Client: How can a small binder cover exposed aromatic rings while also satisfying the charged groups beside them? That is the problem at this site on Plantibacter thiosulfate sulfurtransferase.

The target: MLPTTVVIRAAASYGGRMTSTHAPFLVDPLVSTQWLADHLGSESLIVLDASVVELPPLDDGPVRLVSGYDLYLFDGHVPGAVFVELLDTGRGLGASSAEEVRRGAAAIGVTEQHTLVLYDQLDGRSAERLRAALTGAGYERVALLDGGLGRWRSEARELRFGRPDGSFGA

The starting 70-residue minibinder: MKNEKKYFKIIKTFRKTYLKDAGKAEDAFYELTADLSEEEKEELKEFYEENFGDASLEALEFLRELKKKI

The predicted pose of the binder on its target:
């Protein structure tokens, strides 16, 4: 059985090219930590944690990629952030079709009316790949958090810990 | 649960020790929990399950192997 938390898949219906008529702010694909802090709790905003962990190769094998879910749980996440499982049994980031991406986004409640802010806990590469997958699937209001979770943490902003419903802050 | 910060600190310290050197994690767990009452040890267990119970299988297997050695 494939161990996934959330797999981004295309929506059940793809009604052709869609553009957001209400996404005027994304001139730059980055938003600041201050902007995110000011907008947390908005119904039109969904924050996605796209963390993936790279482990050293075993022997002479390739770099191993594993889910970043443990980082989301133990090292913290932006309040309300939804963890997105980007790995599906050896396929890696960006392997999903546009239809698979839309289905996965819909399954976590994302609509084309949402602004999406993405981050990861490392160097931003998995967040960038998730952004590319979402934009390739027709989502236009997709930004990255400037400085990622690292900057958020370094500014001593609020973090939540534990399962997606987050029962505590520290 | 009133002791959430205390329990989370114990869990974080144990996990950090385990990831750095699993051979030292058993002693660290014992030291971190030495001053807890039996009720607090049960609360720590419940806190862990409620908030971290679906942690990755690899992390869970490492913790289970450590507890066998205690």

Consultant: Initially, binder helices 1 and 3 cover target L73, F74, F161 and F168, while helix 3 and the following loop hydrogen-bond to target R163, Y69 and D70. All structures and outcomes here are computed and would need testing at the bench.

Client: Trial 1 is I11R+E49D+F52M. Binder I11 touches target F74, E49 has a backbone hydrogen bond with target R163, and F52 nestles among target L73, F74, G162 and F168.

Consultant: Predicted affinity falls sharply, and no reliable pose emerges. Lost hydrophobic packing is plausible, though the three swaps cannot be separated.

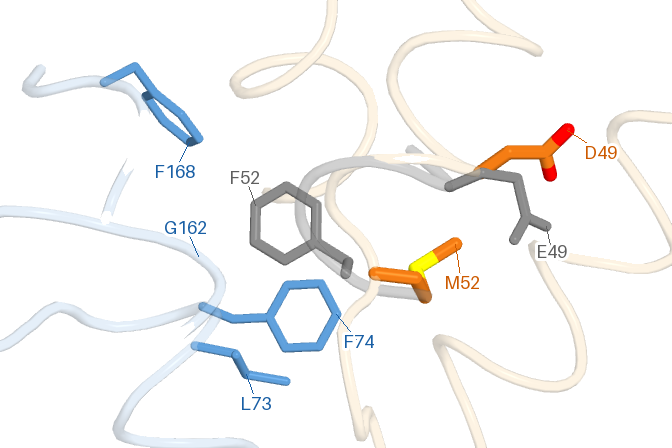
F52M and E49D are overlaid on the earlier pose near target L73, F74 and F168, with old side chains gray, new ones orange and target residues blue. Here and below, any dashes link polar atoms that lie close in one sampled model; the description keeps to bonds found in a majority of the models.

Client: What about F8I+D54R? F8 meets target F161, F168 and A170; D54 hydrogen-bonds to target Y69 and lies against target R163.

Consultant: It scores far below the start, without a credible pose. Isoleucine may underfill the aromatic patch, and arginine may repel target R163.

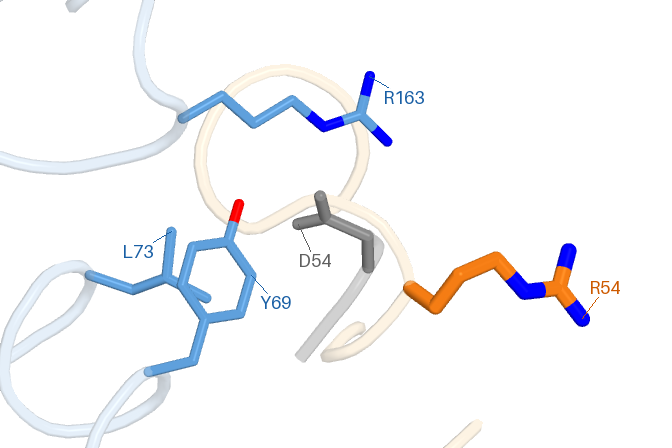
D54R is overlaid on the earlier pose beside target Y69 and R163.

Client: Trial 3 is I11L+G53P+S56V. I11 contacts target F74, G53 grazes target R163, and S56 has a backbone hydrogen bond with target D70.

Consultant: This is predicted to weaken binding. L11 keeps its contact and V56 reaches target V66, but the binder shifts, losing backbone bonds from its E49 and N51 to target R163. Proline may constrain the loop awkwardly.

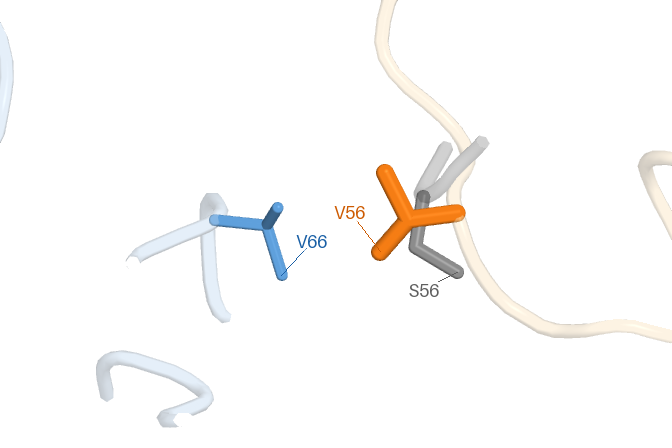
S56V appears near target V66, with the old binder overlaid on the new pose.

Client: And A55S+E58S? Loop residue A55 rests on target F74; E58, in helix 4, has no lasting contact.

Consultant: Predicted affinity rises, making this the current lead. S55 stays against target F74 and S58 brushes target D70. Removing a negative charge near that aspartate may ease repulsion.

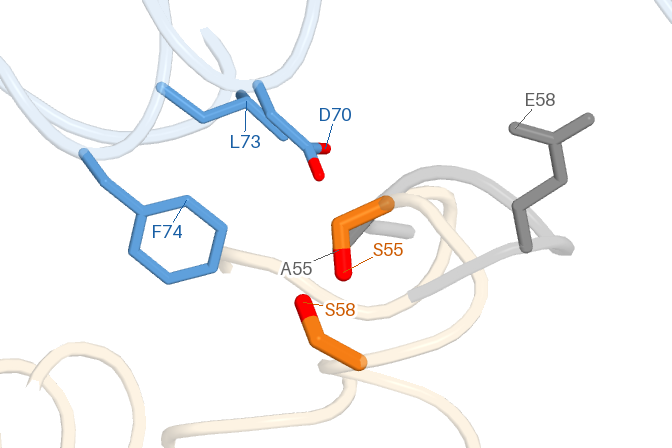
A55S and E58S appear with target D70, L73 and F74.

Client: Trial 5 adds K5E+L60S, in helices 1 and 4, where neither residue steadily touches the target.

Consultant: Predicted binding is essentially unchanged, so neither is kept. The replacements also stay out of contact, which probably explains it.

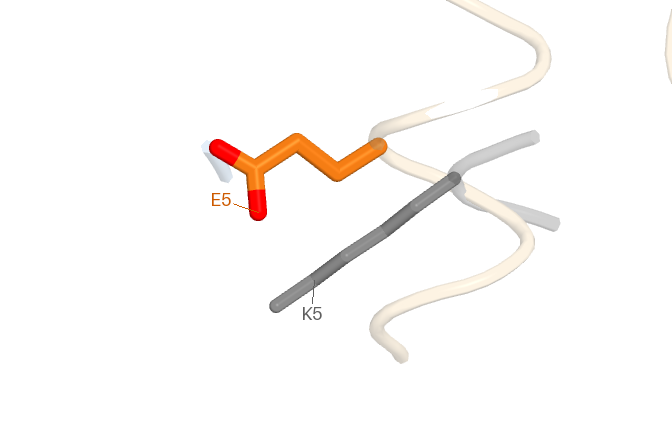
K5E is shown with no target residue close enough to draw.

Client: What of L57S+L60S+E61K? None of these loop and helix 4 residues holds a target contact.

Consultant: It scores above the current lead and replaces it. S60 hydrogen-bonds to target D70, G53 gains a backbone bond with target R163, and binder F62 and L63 meet target F74 and L73, respectively. Some loop contacts at 54–56 disappear. Since L60S brought no gain alongside K5E, its neighbors probably matter.

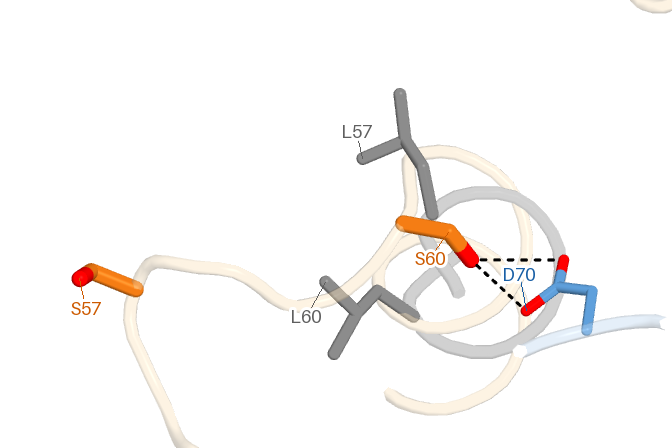
L60S and L57S appear near target D70, with the old binder overlaid on the new pose.

Client: Trial 7 is R15K+E49D+F62W. R15 and F62 lean on target F74; E49 has its backbone bond with target R163.

Consultant: This is expected to be a much weaker binder, with no dependable pose. Lysine may cover the ring less well, or tryptophan may crowd it.

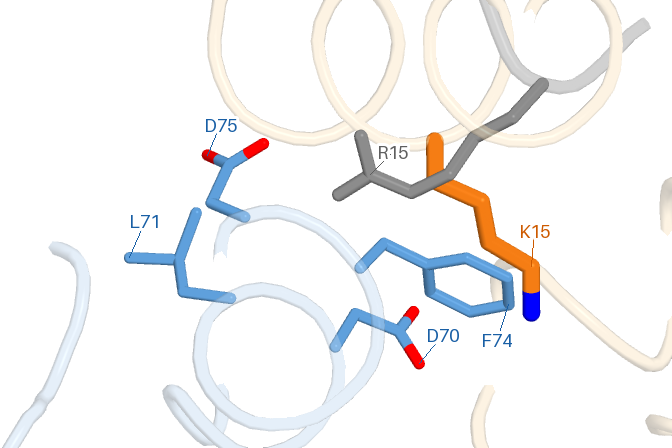
R15K is shown with target D70, F74 and D75.

Client: And R15K+F52L+D54I? R15 touches target F74, F52 sits against target L73, F74 and G162, and D54 now only skims target Y69.

Consultant: Predicted affinity falls steeply, leaving the placement uncertain. Leucine is hydrophobic but lacks phenylalanine's flat face, which may matter, though either other swap could be responsible.

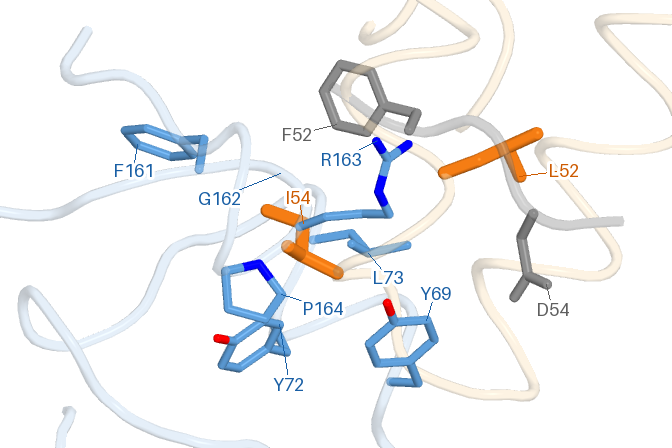
F52L and D54I are overlaid on the earlier pose near target Y69, L73 and R163.

Client: Trial 9, F52T+G53Q, changes that same phenylalanine and the glycine whose backbone bonds with target R163.

Consultant: It scores far below the current lead and finds no convincing pose. Threonine probably leaves a gap, while glutamine may restrict the turn after helix 3.

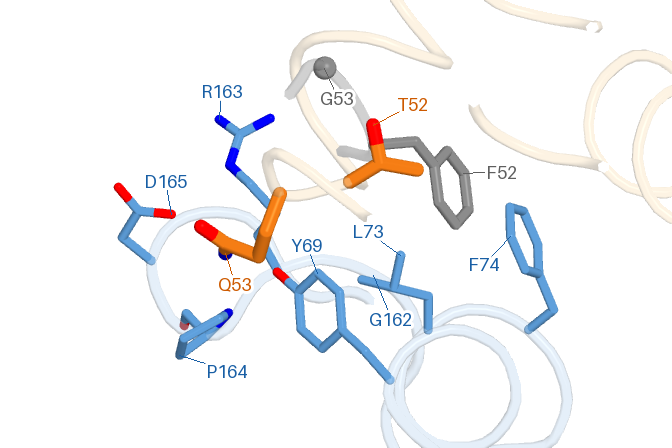
F52T and G53Q are overlaid on the earlier pose beside target L73, F74 and R163.

Client: How about F47V+G53Y+S60R? F47 contacts target F168, while G53 and S60 hydrogen-bond to target R163 and D70, respectively.

Consultant: These are predicted to weaken binding greatly. No trustworthy pose shows why, but valine offers less packing surface and both other swaps add considerable bulk.

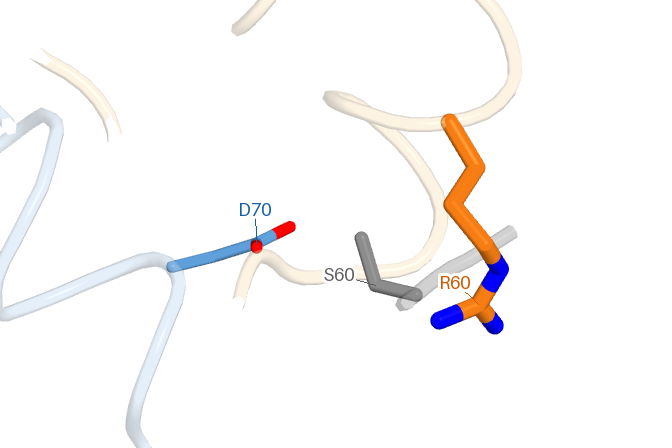
S60R is overlaid on the earlier pose near target D70.

Client: Trial 11 is R15Y+F47Y+E49H. The old residues meet target F74, F168 and R163, respectively.

Consultant: Predicted affinity falls a long way, with no settled pose. Extra rings apparently aren't enough; a hydroxyl at 47 might be costly to bury.

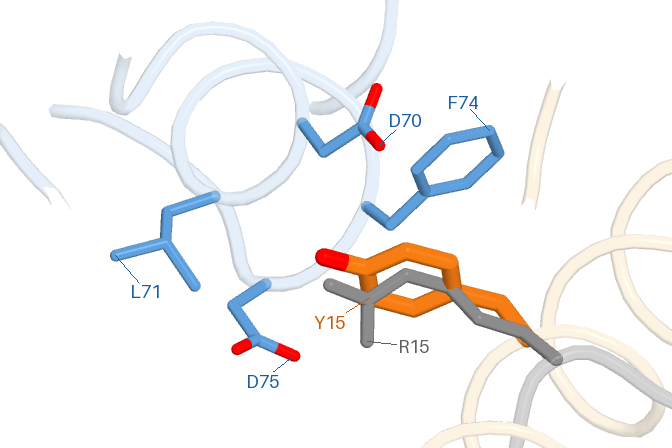
R15Y is shown with target D70, F74 and D75.

Client: And K5E+S56N? Neither K5 nor loop residue S56 has a steady contact in the current lead.

Consultant: The pair is predicted to strengthen binding and is carried forward. E5 lies against target F168, while N56 stays unengaged. Binder R15 gains a salt bridge and S55 a hydrogen bond to target D70, and D54 settles against target Y69. Binder E49, G53 and S60 lose their hydrogen bonds to the target. The benefit may come from this rearrangement, and neither swap can take sole credit.

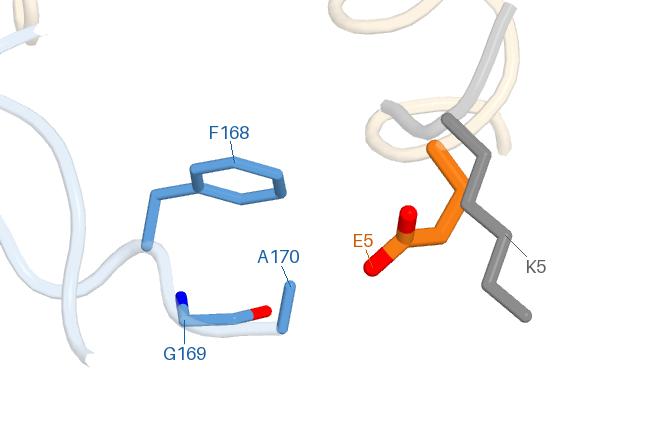
K5E appears with target F168, G169 and A170.

Client: Trial 13 is I11F+R15I. Both old residues touch target F74, and R15 pairs with target D70.

Consultant: It is expected to be a weaker binder. Both replacements still meet target F74, and I15 touches target D70 but cannot form the salt bridge. That loss may outweigh binder S60's regained hydrogen bond.

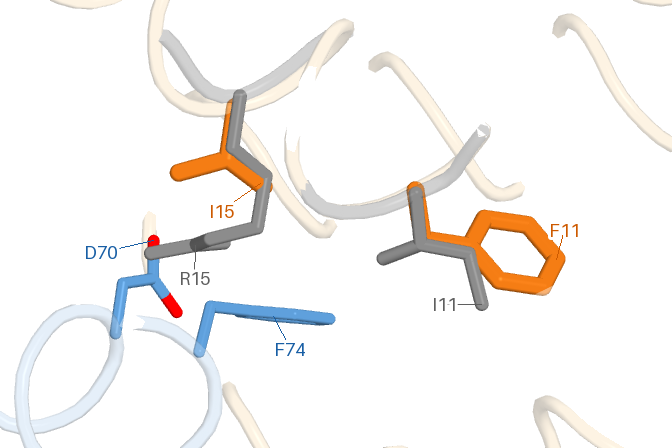
R15I and I11F appear near target D70 and F74, with the old binder overlaid on the new pose.

Client: What about S55G+S57M? Both loop serines now hydrogen-bond to target D70.

Consultant: Predicted affinity falls heavily, and the pose is unresolved. Removing both hydroxyls probably deprives the carboxylate of partners.

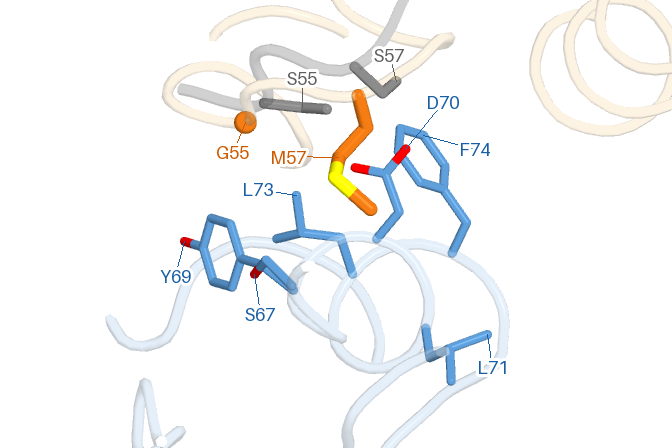
S57M and S55G are overlaid on the earlier pose near target Y69, D70 and F74.

Client: Trial 15 is S57L+S60L. S57 bonds to target D70; S60 lightly touches target D70 and F74.

Consultant: It scores far below the current lead. L57 merely grazes target D70 and L60 loses contact, although some packing returns elsewhere. Leucine cannot replace serine's hydrogen bond, a likely cost here.

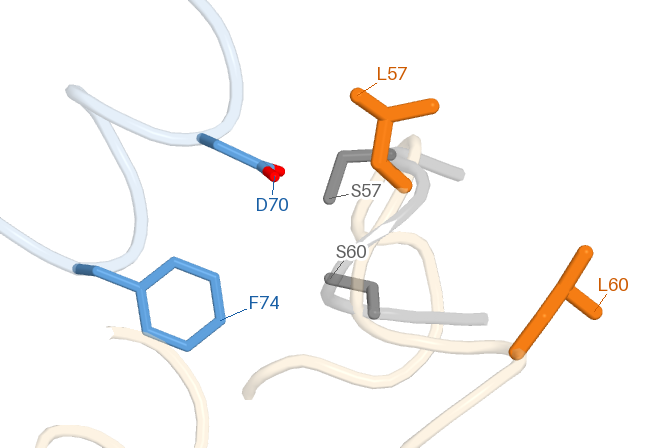
S57L and S60L appear with target D70 and F74.

Client: And F8W+D54S? F8 fits among target F74, F161 and F168; D54 bonds to target Y69 and adjoins target R163.

Consultant: This is predicted to weaken binding severely, with no reliable placement. Tryptophan may overfill the space, and serine removes a negative charge beside the target's arginine.

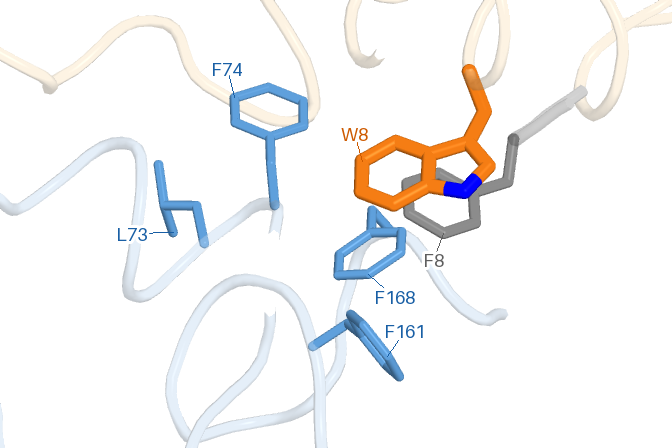
F8W is shown among target L73, F74, F161 and F168.

Client: Which design is best overall?

Consultant: The trial 12 design, carrying K5E+A55S+S56N+L57S+E58S+L60S+E61K. It scores far above the start, with a confidently predicted interface.

Its sequence: MKNEEKYFKIIKTFRKTYLKDAGKAEDAFYELTADLSEEEKEELKEFYEENFGDSNSSASKFLRELKKKI

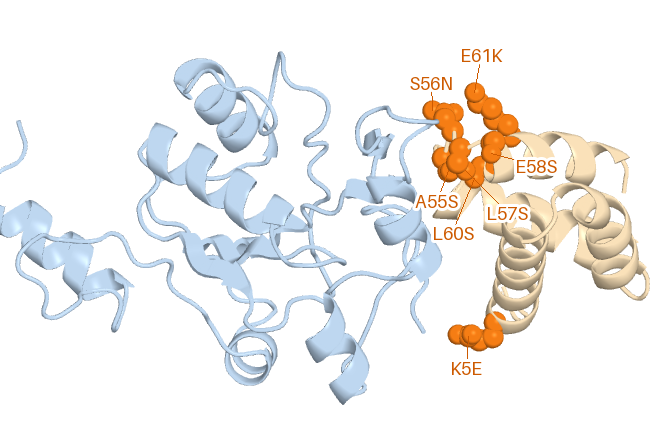
The final complex shows the target in pale blue and the binder in pale orange, with changed side chains as orange spheres.

Client: So what does this target want?

Consultant: The predictions favor a hydrophobic center with a polar rim. Binder F8, F47 and F52, assisted by I11, cover target L73, F74, F161 and F168. At the rim, binder N51 pairs backbone to backbone with target R163, and acidic D54 hydrogen-bonds to target Y69. Target D70 is served by the binder's positively charged R15 and the small hydroxyl side chains of S55 and S57.

They disfavor replacing those phenylalanines, R15, G53 or D54, or putting bulky side chains in place of the serines at 57 and 60. Every trial combines swaps, so these preferences for individual positions remain inferences.